# A minibinder against a glyoxalase/bleomycin resistance protein/dioxygenase

The target was a glyoxalase/bleomycin resistance protein/dioxygenase from Bacillaceae.

Target sequence: MAGHASEELSKGGKKSTTDIKKDGAILPEIGTVFIPVQDIRQGAMWYSRLLAVPYKEEFPHDHLYILPLSGVNIVLDSKRYNQESIYKNPVFHLNTNDIHEAYLQVQEMEAGWIGSIEHGHYFSFQDPDGNMLMICQC

Starting binder sequence: GPLTAKERALEKTAAAFQNGENEAEFTAEEAAALMEVMARLRGSSRKLVLEDVDGRLRFRFREVPQ

Folding the sequences together gives this model.
């Protein structure tokens, strides 16, 4: 899959707005976001509940869990977990159609710190392991 | 436009949380909308309860019983 797209991108064309250059070795896409978690099973259950996706008892290499999302995958990784590797600031956001419903949902979960809703459309909060996350109604 | 009953109810719960409060007052429409939202939020401990206090309806945040 990635190799096929890489082949097309490595073949450059003429420079113009209609002739996008396709000779780069790195694809203009995000494949996966990794989140360090202390316990892979507990992390998988918590994120599956947060995102309302099915939970499956499947852990590749005993330390990974792939959340079944559309678009960019989130992969939880218990081997990446330590105090230096957790997200101290959000580096991506999750989406919602209703920021206030999301806020209430997070309050009902075993989240860590929960910030205030800013500008009526986003807030930050911590997962149980201290990773800073953000939810946005954009 | 004016906020809907659902929007008012959800903003009240957010404000209570942000202020460290464990209750807020709701009109009947607001309470009904909030209950519908809570029913859709799966996996919740159902910490939010409806009480009649001196003839007024209140939603309160309660510790979940063991």
């Amino acid at each position: 899959m990635a190799g096929h797209a890489s082949e097309e991108l490595s073949k450059g064309g003429k420079k113009s707005t209609t002739d996008i250059k396709k000779d780069g070795a790195i694809l203009p896409e995000i494949g996966t976001v990794f989140i360090p978690v202390q316990d892979i099973r507990q992390g998988a259950m918590w994120y599956s509940r947060l995102l309302a996706v099915p939970y499956k008892e499947e852990f590749p290499h005993d330390h990974l869990y792939i959340l079944p999302l559309s678009g960019v995958n989130i992969v939880l990784d218990s081997k990446r977990y330590n105090q230096e590797s957790i997200y101290k600031n959000p580096v991506f956001h999750l989406n919602t159609n209703d920021i206030h419903e999301a806020y209430l949902q997070v309050q009902e979960m075993e989240a860590g710190w929960i910030g205030s809703i800013e500008h009526g459309h986003y807030f930050s909060f911590q997962d149980p392991d201290g990773n800073m996350l953000m939810i946005c109604q954009c | 436009g004016p906020l809907t009953a659902k929007e008012r109810a959800l903003e009240k719960t957010a404000a209570a949380f942000q202020n460290g409060e464990n209750e807020a007052e709701f009109t009947a429409e607001e309470a009904a909308a909030l209950m519908e939202v809570m029913a859709r939020l799966r996996g919740s401990s159902r910490k939010l309860v409806l009480e009649d206090v001196d003839g007024r309806l209140r939603f309160r945040f309660r510790e979940v019983p063991q």

All structures and binding outcomes described here were computed by a model, and none was measured.

## The binder's helices and the loop beyond them

Round 1 changed the binder's Leu10 to His and Arg46 to Asn, and the variant came out behind the starting design in the prediction. Leu10, on the first helix, had rested against the target's His100 and Glu101, while Arg46, on the first strand, had only grazed the target's Glu108. A polar ring may have been a poor substitute for leucine, but the variant could not be placed reliably, so its contacts were unknown. The starting design was kept.

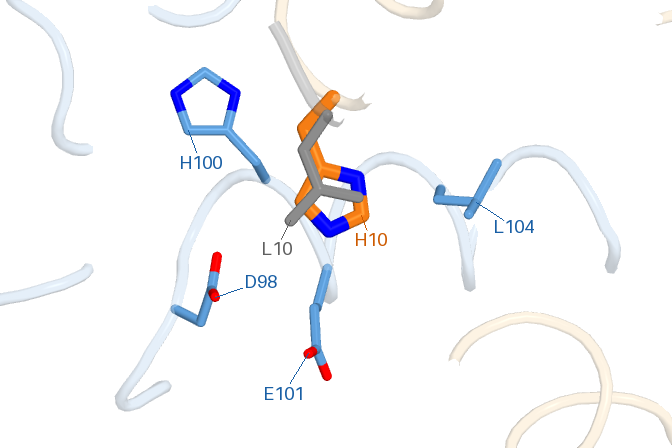
Binder Leu10 to His beside target Asp98, His100, Glu101 and Leu104, with the old side chain gray, the new one orange and the target's residues blue. In every panel, a dashed line is a polar contact in that particular model; the description keeps to bonds found in a majority of the models.

Round 2 combined Ala14 to His, Phe17 to Tyr, Gln18 to Gly and Val37 to Pro. The modelled interaction got much weaker, and the set was dropped. Binder residues 14, 17 and 18 had all met the target's Tyr103 from the first helix, with Gln18 also hydrogen bonding to the backbone of target Ile117. Val37, on the second helix, had leaned on target Glu101. No dependable structure emerged, but glycine removes the bonding side chain, and both glycine and proline tend to destabilize helices.

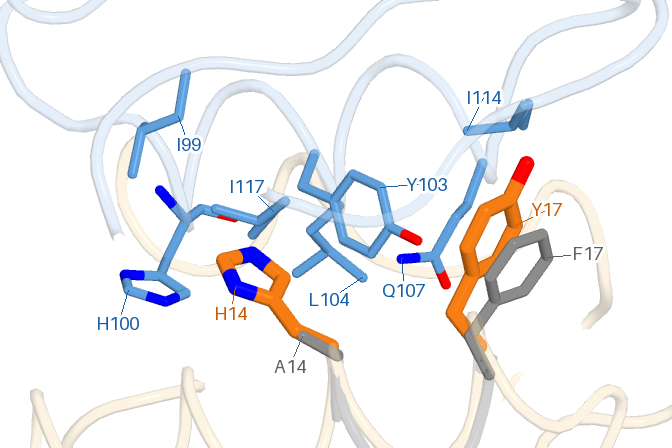
Binder Phe17 to Tyr and Ala14 to His near target His100, Tyr103, Leu104 and Gln107.

Round 3 made Lys6 to Arg and Phe17 to Leu in the first helix, with Ser44 to Ala and Ser45 to Lys in the loop after the second. Together they were predicted to be helpful, giving a new best design so far. Arg6 kept the salt bridges that lysine had made with the target's Asp98 and Glu101, and Leu17 lay against target Leu104 and Gln107, where phenylalanine had met Tyr103 and Gln107.

The serines had hardly reached the target's Glu108. Now Ala44 rested on it, and the backbones of binder Lys45 and Arg46 hydrogen bonded to it. Binder Ala14 also gained a contact with target His100, which Leu10 lost. The closer fit of the loop plausibly helped, though no single mutation could be credited.

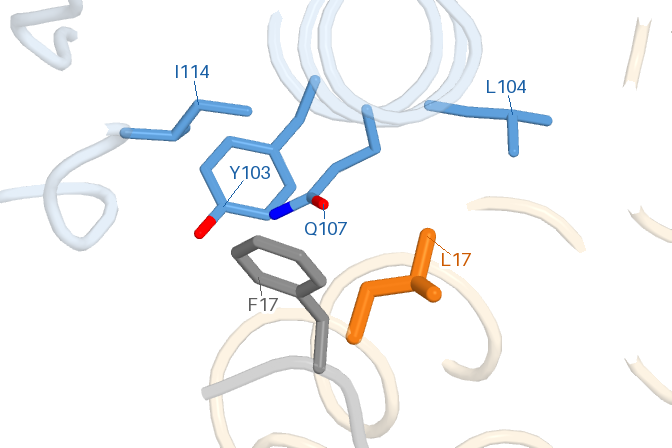
Binder Phe17 to Leu among target Tyr103, Leu104, Gln107 and Ile114.

In round 4, Arg6 to Leu, Ala14 to Leu, Leu17 to Met and Met38 to Leu were together predicted to be very harmful, and none was retained. The binder's Arg6 had paired with the target's Asp98 and Glu101, which an uncharged leucine cannot do. Ala14 had sat against target His100 and Tyr103, perhaps with little room to spare, and Leu17 and Met38 had shared target Leu104. With the new arrangement uncertain, lost charge and crowding were only candidate explanations.

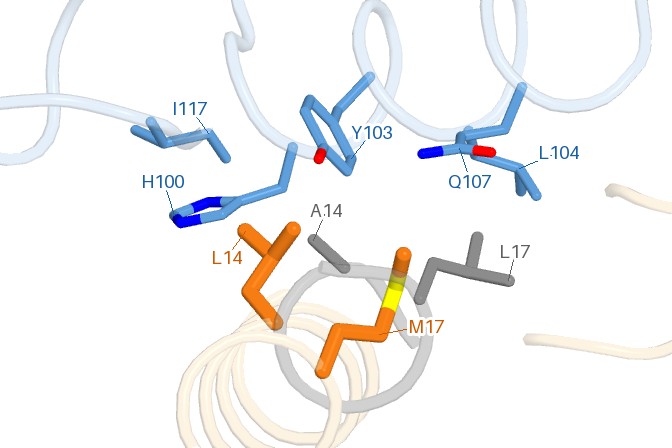
Binder Leu17 to Met and Ala14 to Leu facing target His100, Tyr103, Leu104 and Gln107.

Round 5 tried Gln18 to Tyr and Arg42 to Asp. The modelled interaction got weaker, so the round 3 design stayed. Both binder residues had hydrogen bonded to the target, Gln18 to the backbone of Ile117, and Arg42, through its own backbone in the loop, to Arg49. The variant had no trustworthy placement, but tyrosine probably could not copy glutamine's bonding geometry, and aspartate reversed a charge in a loop lying near the target's acidic Glu108.

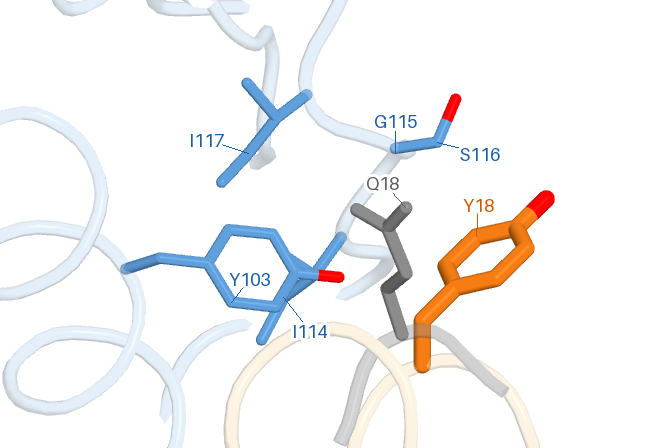
Binder Gln18 to Tyr next to target Tyr103, Ser116 and Ile117.

Round 6 altered neighbours on the first helix, Thr13 to Phe and Ala14 to His. This variant fell far behind in the prediction and was discarded. Thr13 had touched the target's Leu104, and Ala14 its His100 and Tyr103. Small side chains let a helix approach its partner closely, so the rings may have held the surfaces apart, although the modelled complex was too uncertain to show this.

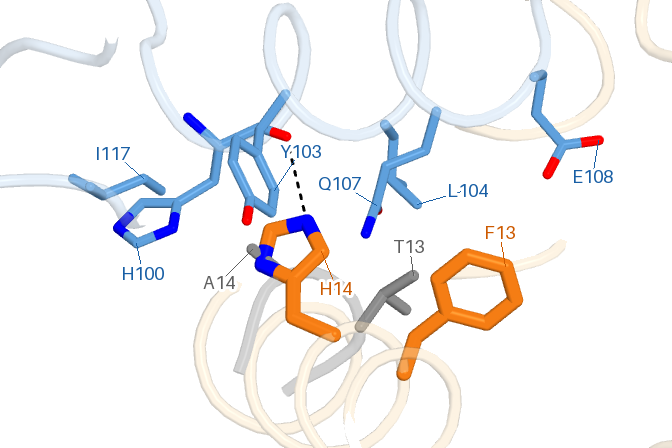
Binder Ala14 to His and Thr13 to Phe opposite target His100, Tyr103, Leu104 and Gln107.

Round 7 brought Thr13 to Gly, Gln18 to Trp, Met38 to Val and Arg42 to Glu. The combination was predicted to be strongly harmful, leaving the round 3 design in place. Binder Thr13 and Met38 had both contacted the target's Leu104, and shortening them may have uncovered that hydrophobic side chain. As in round 5, an aromatic residue replaced Gln18 and an acid replaced Arg42. No clear binding mode was available to separate these effects.

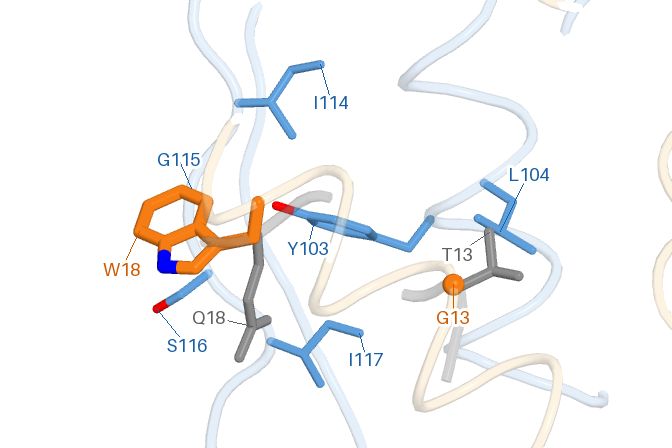
Binder Gln18 to Trp and Thr13 to Gly with target Tyr103, Leu104, Ser116 and Ile117.

## Around the target's Leu104 and Glu108

Round 8 changed Met38 to Leu and Ala44 to Ser, the latter restoring the starting residue. The modelled interaction got much stronger, and this became the best design so far. Leu38 only brushed the target's Leu104, where methionine had made fuller contact. Whereas Ala44 had simply rested on target Glu108, Ser44 made a backbone-to-backbone hydrogen bond with it, bonded to the backbone of target Glu110 and lay against target Arg49.

Binder Lys45 now also paired with the backbone of target Glu108 and touched Met109. Some contacts were lost, including the salt bridge from binder Arg40 to target Glu101. Backbone pairing holds chains in a precise alignment, which may explain the gain. Serine had made no such bonds in the starting design, however, so its role probably depended on the surrounding mutations.

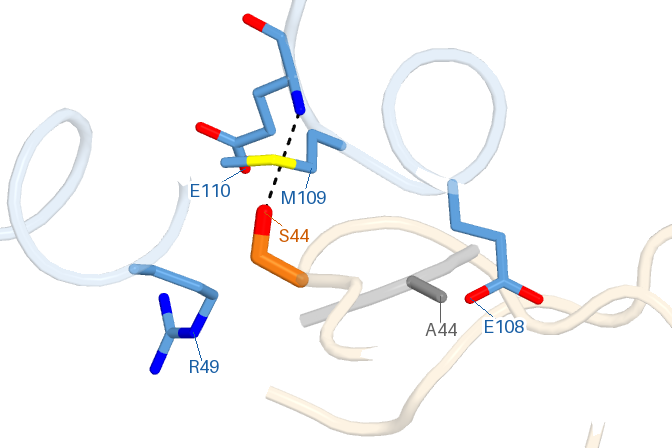
Binder Ala44 to Ser beside target Arg49, Glu108, Met109 and Glu110.

With Leu17 to Gln and Leu41 to Tyr, round 9 came out far behind in the prediction and was not carried forward. Gln17 touched the target's Gln107 in place of Leu104. In the loop, Tyr41 gained a hydrogen bond to target Glu101 but gave up leucine's contact with Glu108. Binder Thr13 also left target Leu104, and Ser44 lost its backbone pairing with target Glu108. The new hydrogen bond and a restored salt bridge from binder Arg40 apparently could not make up for the disturbed fit.

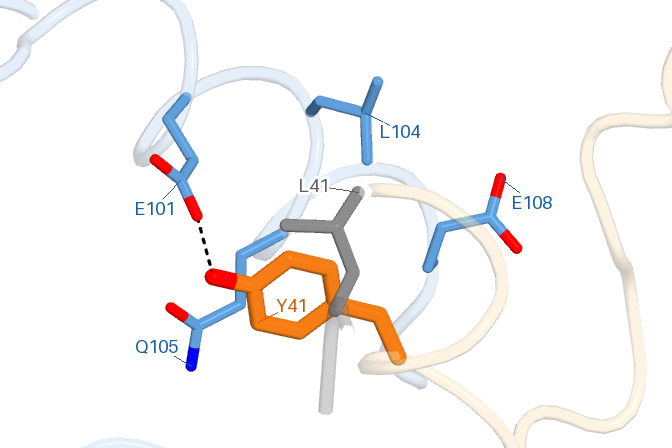
Binder Leu41 to Tyr against target Glu101, Leu104, Gln105 and Glu108.

Round 10 introduced Thr13 to Tyr, Leu17 to Trp, Arg42 to Gln and Phe61 to Thr. The modelled interaction weakened sharply, and the round 8 design stood. Thr13 and Leu17 had met the target's Leu104, Arg42 its Ala52, and Phe61, on the second strand, its Gln107. The new contacts could not be established, but large rings may have overfilled the space around Leu104 while threonine left a gap beside Gln107.

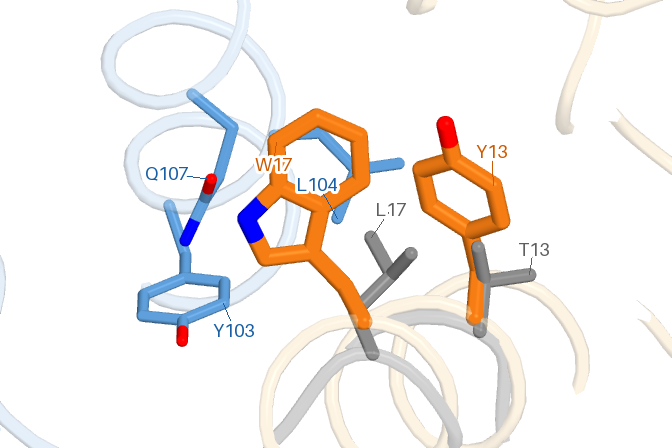
Binder Leu17 to Trp and Thr13 to Tyr near target Tyr103, Leu104 and Gln107.

Round 11 tested Arg6 to Tyr, Leu38 to Val, Gly43 to Asp and Lys47 to Tyr. These were predicted to be very harmful as a group and were set aside. Of these binder residues, only Arg6 had been closely engaged, through its salt bridges to target Asp98 and Glu101. The model found no convincing complex. Losing that charge was one likely cost, and replacing a flexible loop glycine with an acid near target Glu108 may have been another.

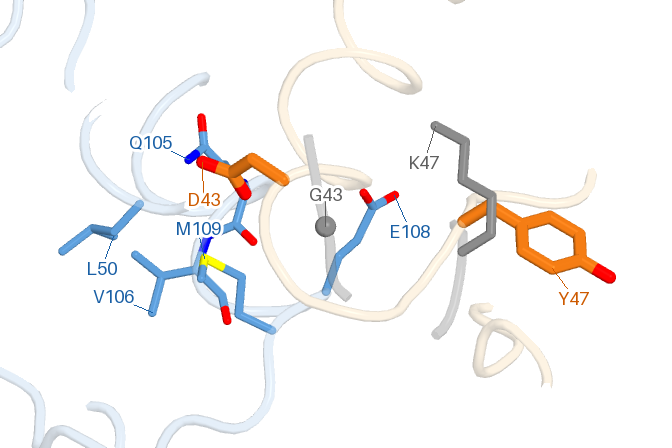
Binder Gly43 to Asp and Lys47 to Tyr with target Leu50, Gln105, Glu108 and Met109.

## The target's His100 and the charged flanks of the site

Round 12 changed Glu11 to His and Met35 to Arg. The variant came out ahead in the prediction and became the best design so far. His11, on the first helix, lay against the target's His100 as glutamate had, and position 35, on the second helix, had no lasting target contact before or after.

Elsewhere, binder Arg42 gained hydrogen bonds to the backbones of target Arg49 and Leu50 and, through its own backbone, to Gln105. Binder Leu17 lost contact with target Leu104, and Leu41 with target Glu101. Both mutations made the binder's net charge more positive, which might suit this acidic site, but their own contacts did not explain the gain.

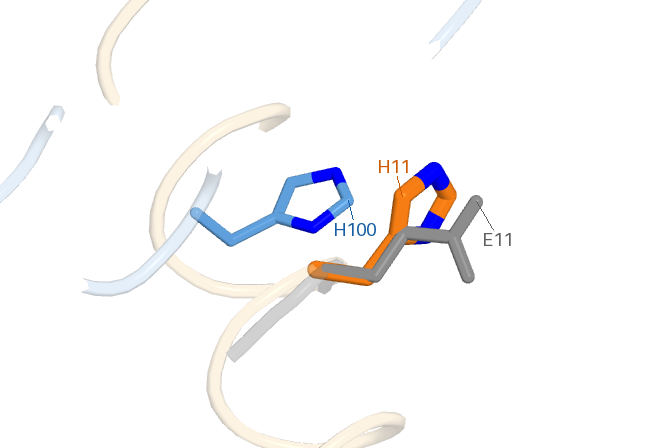
Binder Glu11 to His beside target His100.

Round 13 made Lys47 to Glu and Asp52 to Glu on the first strand. The modelled interaction became far weaker, so neither was kept. Lys47 had by now formed a salt bridge with the target's Glu108, whereas Glu47 scarcely reached it, and binder Arg42 lost its bonds to the backbones of target Arg49 and Leu50. Position 52 had no consistent target contact in either form. Repulsion between the glutamates at binder 47 and target 108 was therefore the likelier cause, though it was not tested alone.

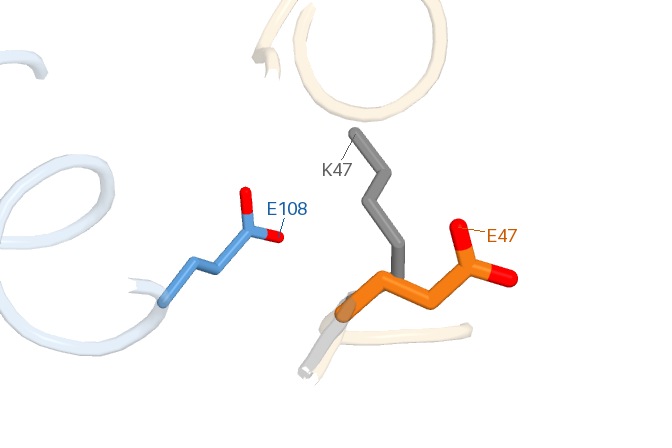
Binder Lys47 to Glu next to target Glu108.

In round 14, Ser44 to Glu and Arg46 to Leu put the variant far behind in the prediction, and it was dropped. Both binder residues had paired with the backbone of the target's Glu108, and Arg46 had also hydrogen bonded to target Gln107. The variant's position on the target was unresolved. Another acid near Glu108 may have pushed the loop away, and leucine has no side-chain groups for hydrogen bonding.

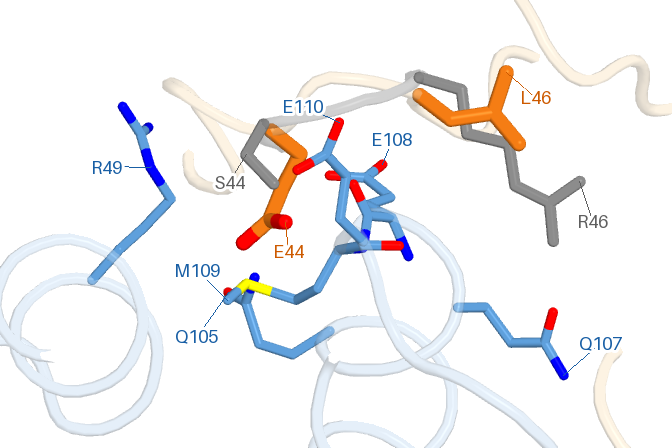
Binder Ser44 to Glu and Arg46 to Leu among target Arg49, Gln107, Glu108 and Glu110.

Round 15 paired Arg6 to Met with Lys47 to Met. This was predicted to be highly harmful, and the round 12 design remained. Arg6 had formed salt bridges with the target's Asp98 and Glu101, and Lys47 with its Glu108. Methionine keeps much of their length but none of their charge, so even without a reliable structure, the result suggested that charge mattered at one or both positions.

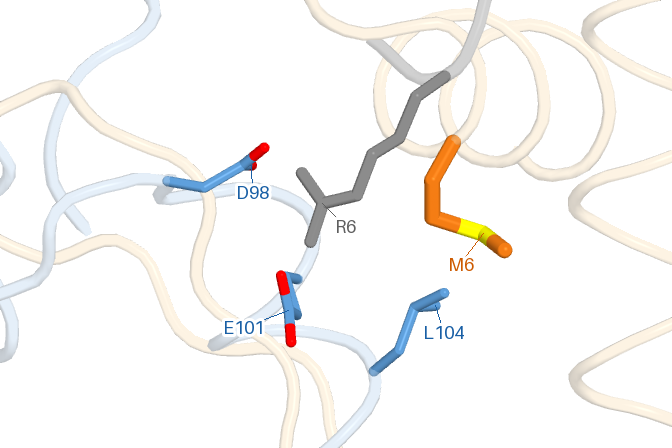
Binder Arg6 to Met facing target Asp98, Glu101 and Leu104.

Round 16 changed Arg6 to Asn and Arg42 to Tyr. The modelled interaction got much weaker, and the pair was not adopted. Asparagine could not replace the salt bridges to the target's Asp98 and Glu101, and tyrosine was unlikely to reproduce arginine's hydrogen bonds to the backbones of target Arg49 and Leu50. Either loss could have been responsible, since the variant's placement was too doubtful to interpret.

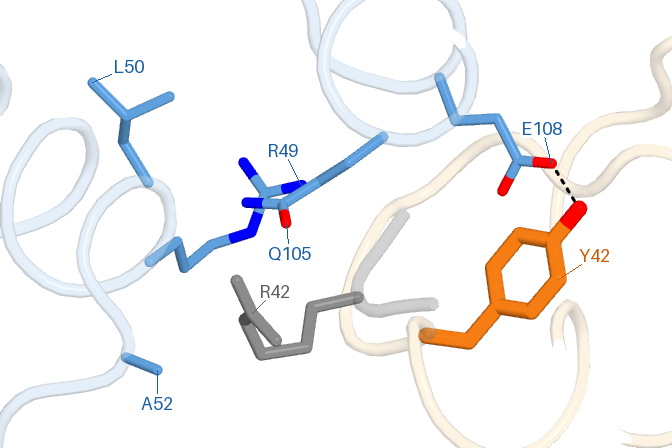
Binder Arg42 to Tyr near target Arg49, Leu50, Ala52 and Gln105.

## The whole interface

The best design overall came from round 12 and finished far ahead of the start in the prediction. It carried Lys6 to Arg, Glu11 to His, Phe17 to Leu, Met35 to Arg, Met38 to Leu and Ser45 to Lys.

Final binder sequence: GPLTARERALHKTAAALQNGENEAEFTAEEAAALREVLARLRGSKRKLVLEDVDGRLRFRFREVPQ

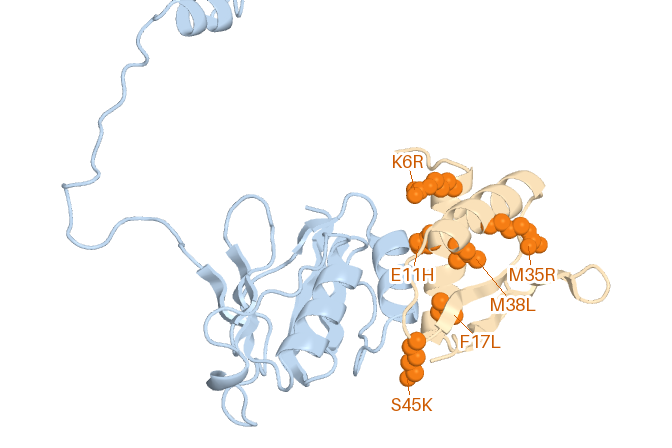
The final complex, with the target pale blue, the binder pale orange and the side chains that differ from the start shown as orange spheres.

Mutations always came in groups, so the preferences at single positions remained inferences. The predictions favored positive side chains opposite the target's acids, with binder position 6 facing Asp98 and Glu101 and position 47 facing Glu108. Against the target's His100, Tyr103 and Leu104, they favored small residues at binder positions 13 and 14 and leucines at 17 and 41, with Gln18 reaching the backbone of target Ile117. They also favored binder Arg42 bonding to the backbones of target Arg49 and Leu50, followed by Gly43 and Ser44 in a loop that let binder residues 44 to 46 pair with the backbone of target Glu108.

The predictions disfavored combinations that removed the binder's positive charge at 6 or 47, put bulky side chains at 13, 14, 18 or 41, placed glycine or proline in the contacting helices, or added acids at 42 to 44 or 47.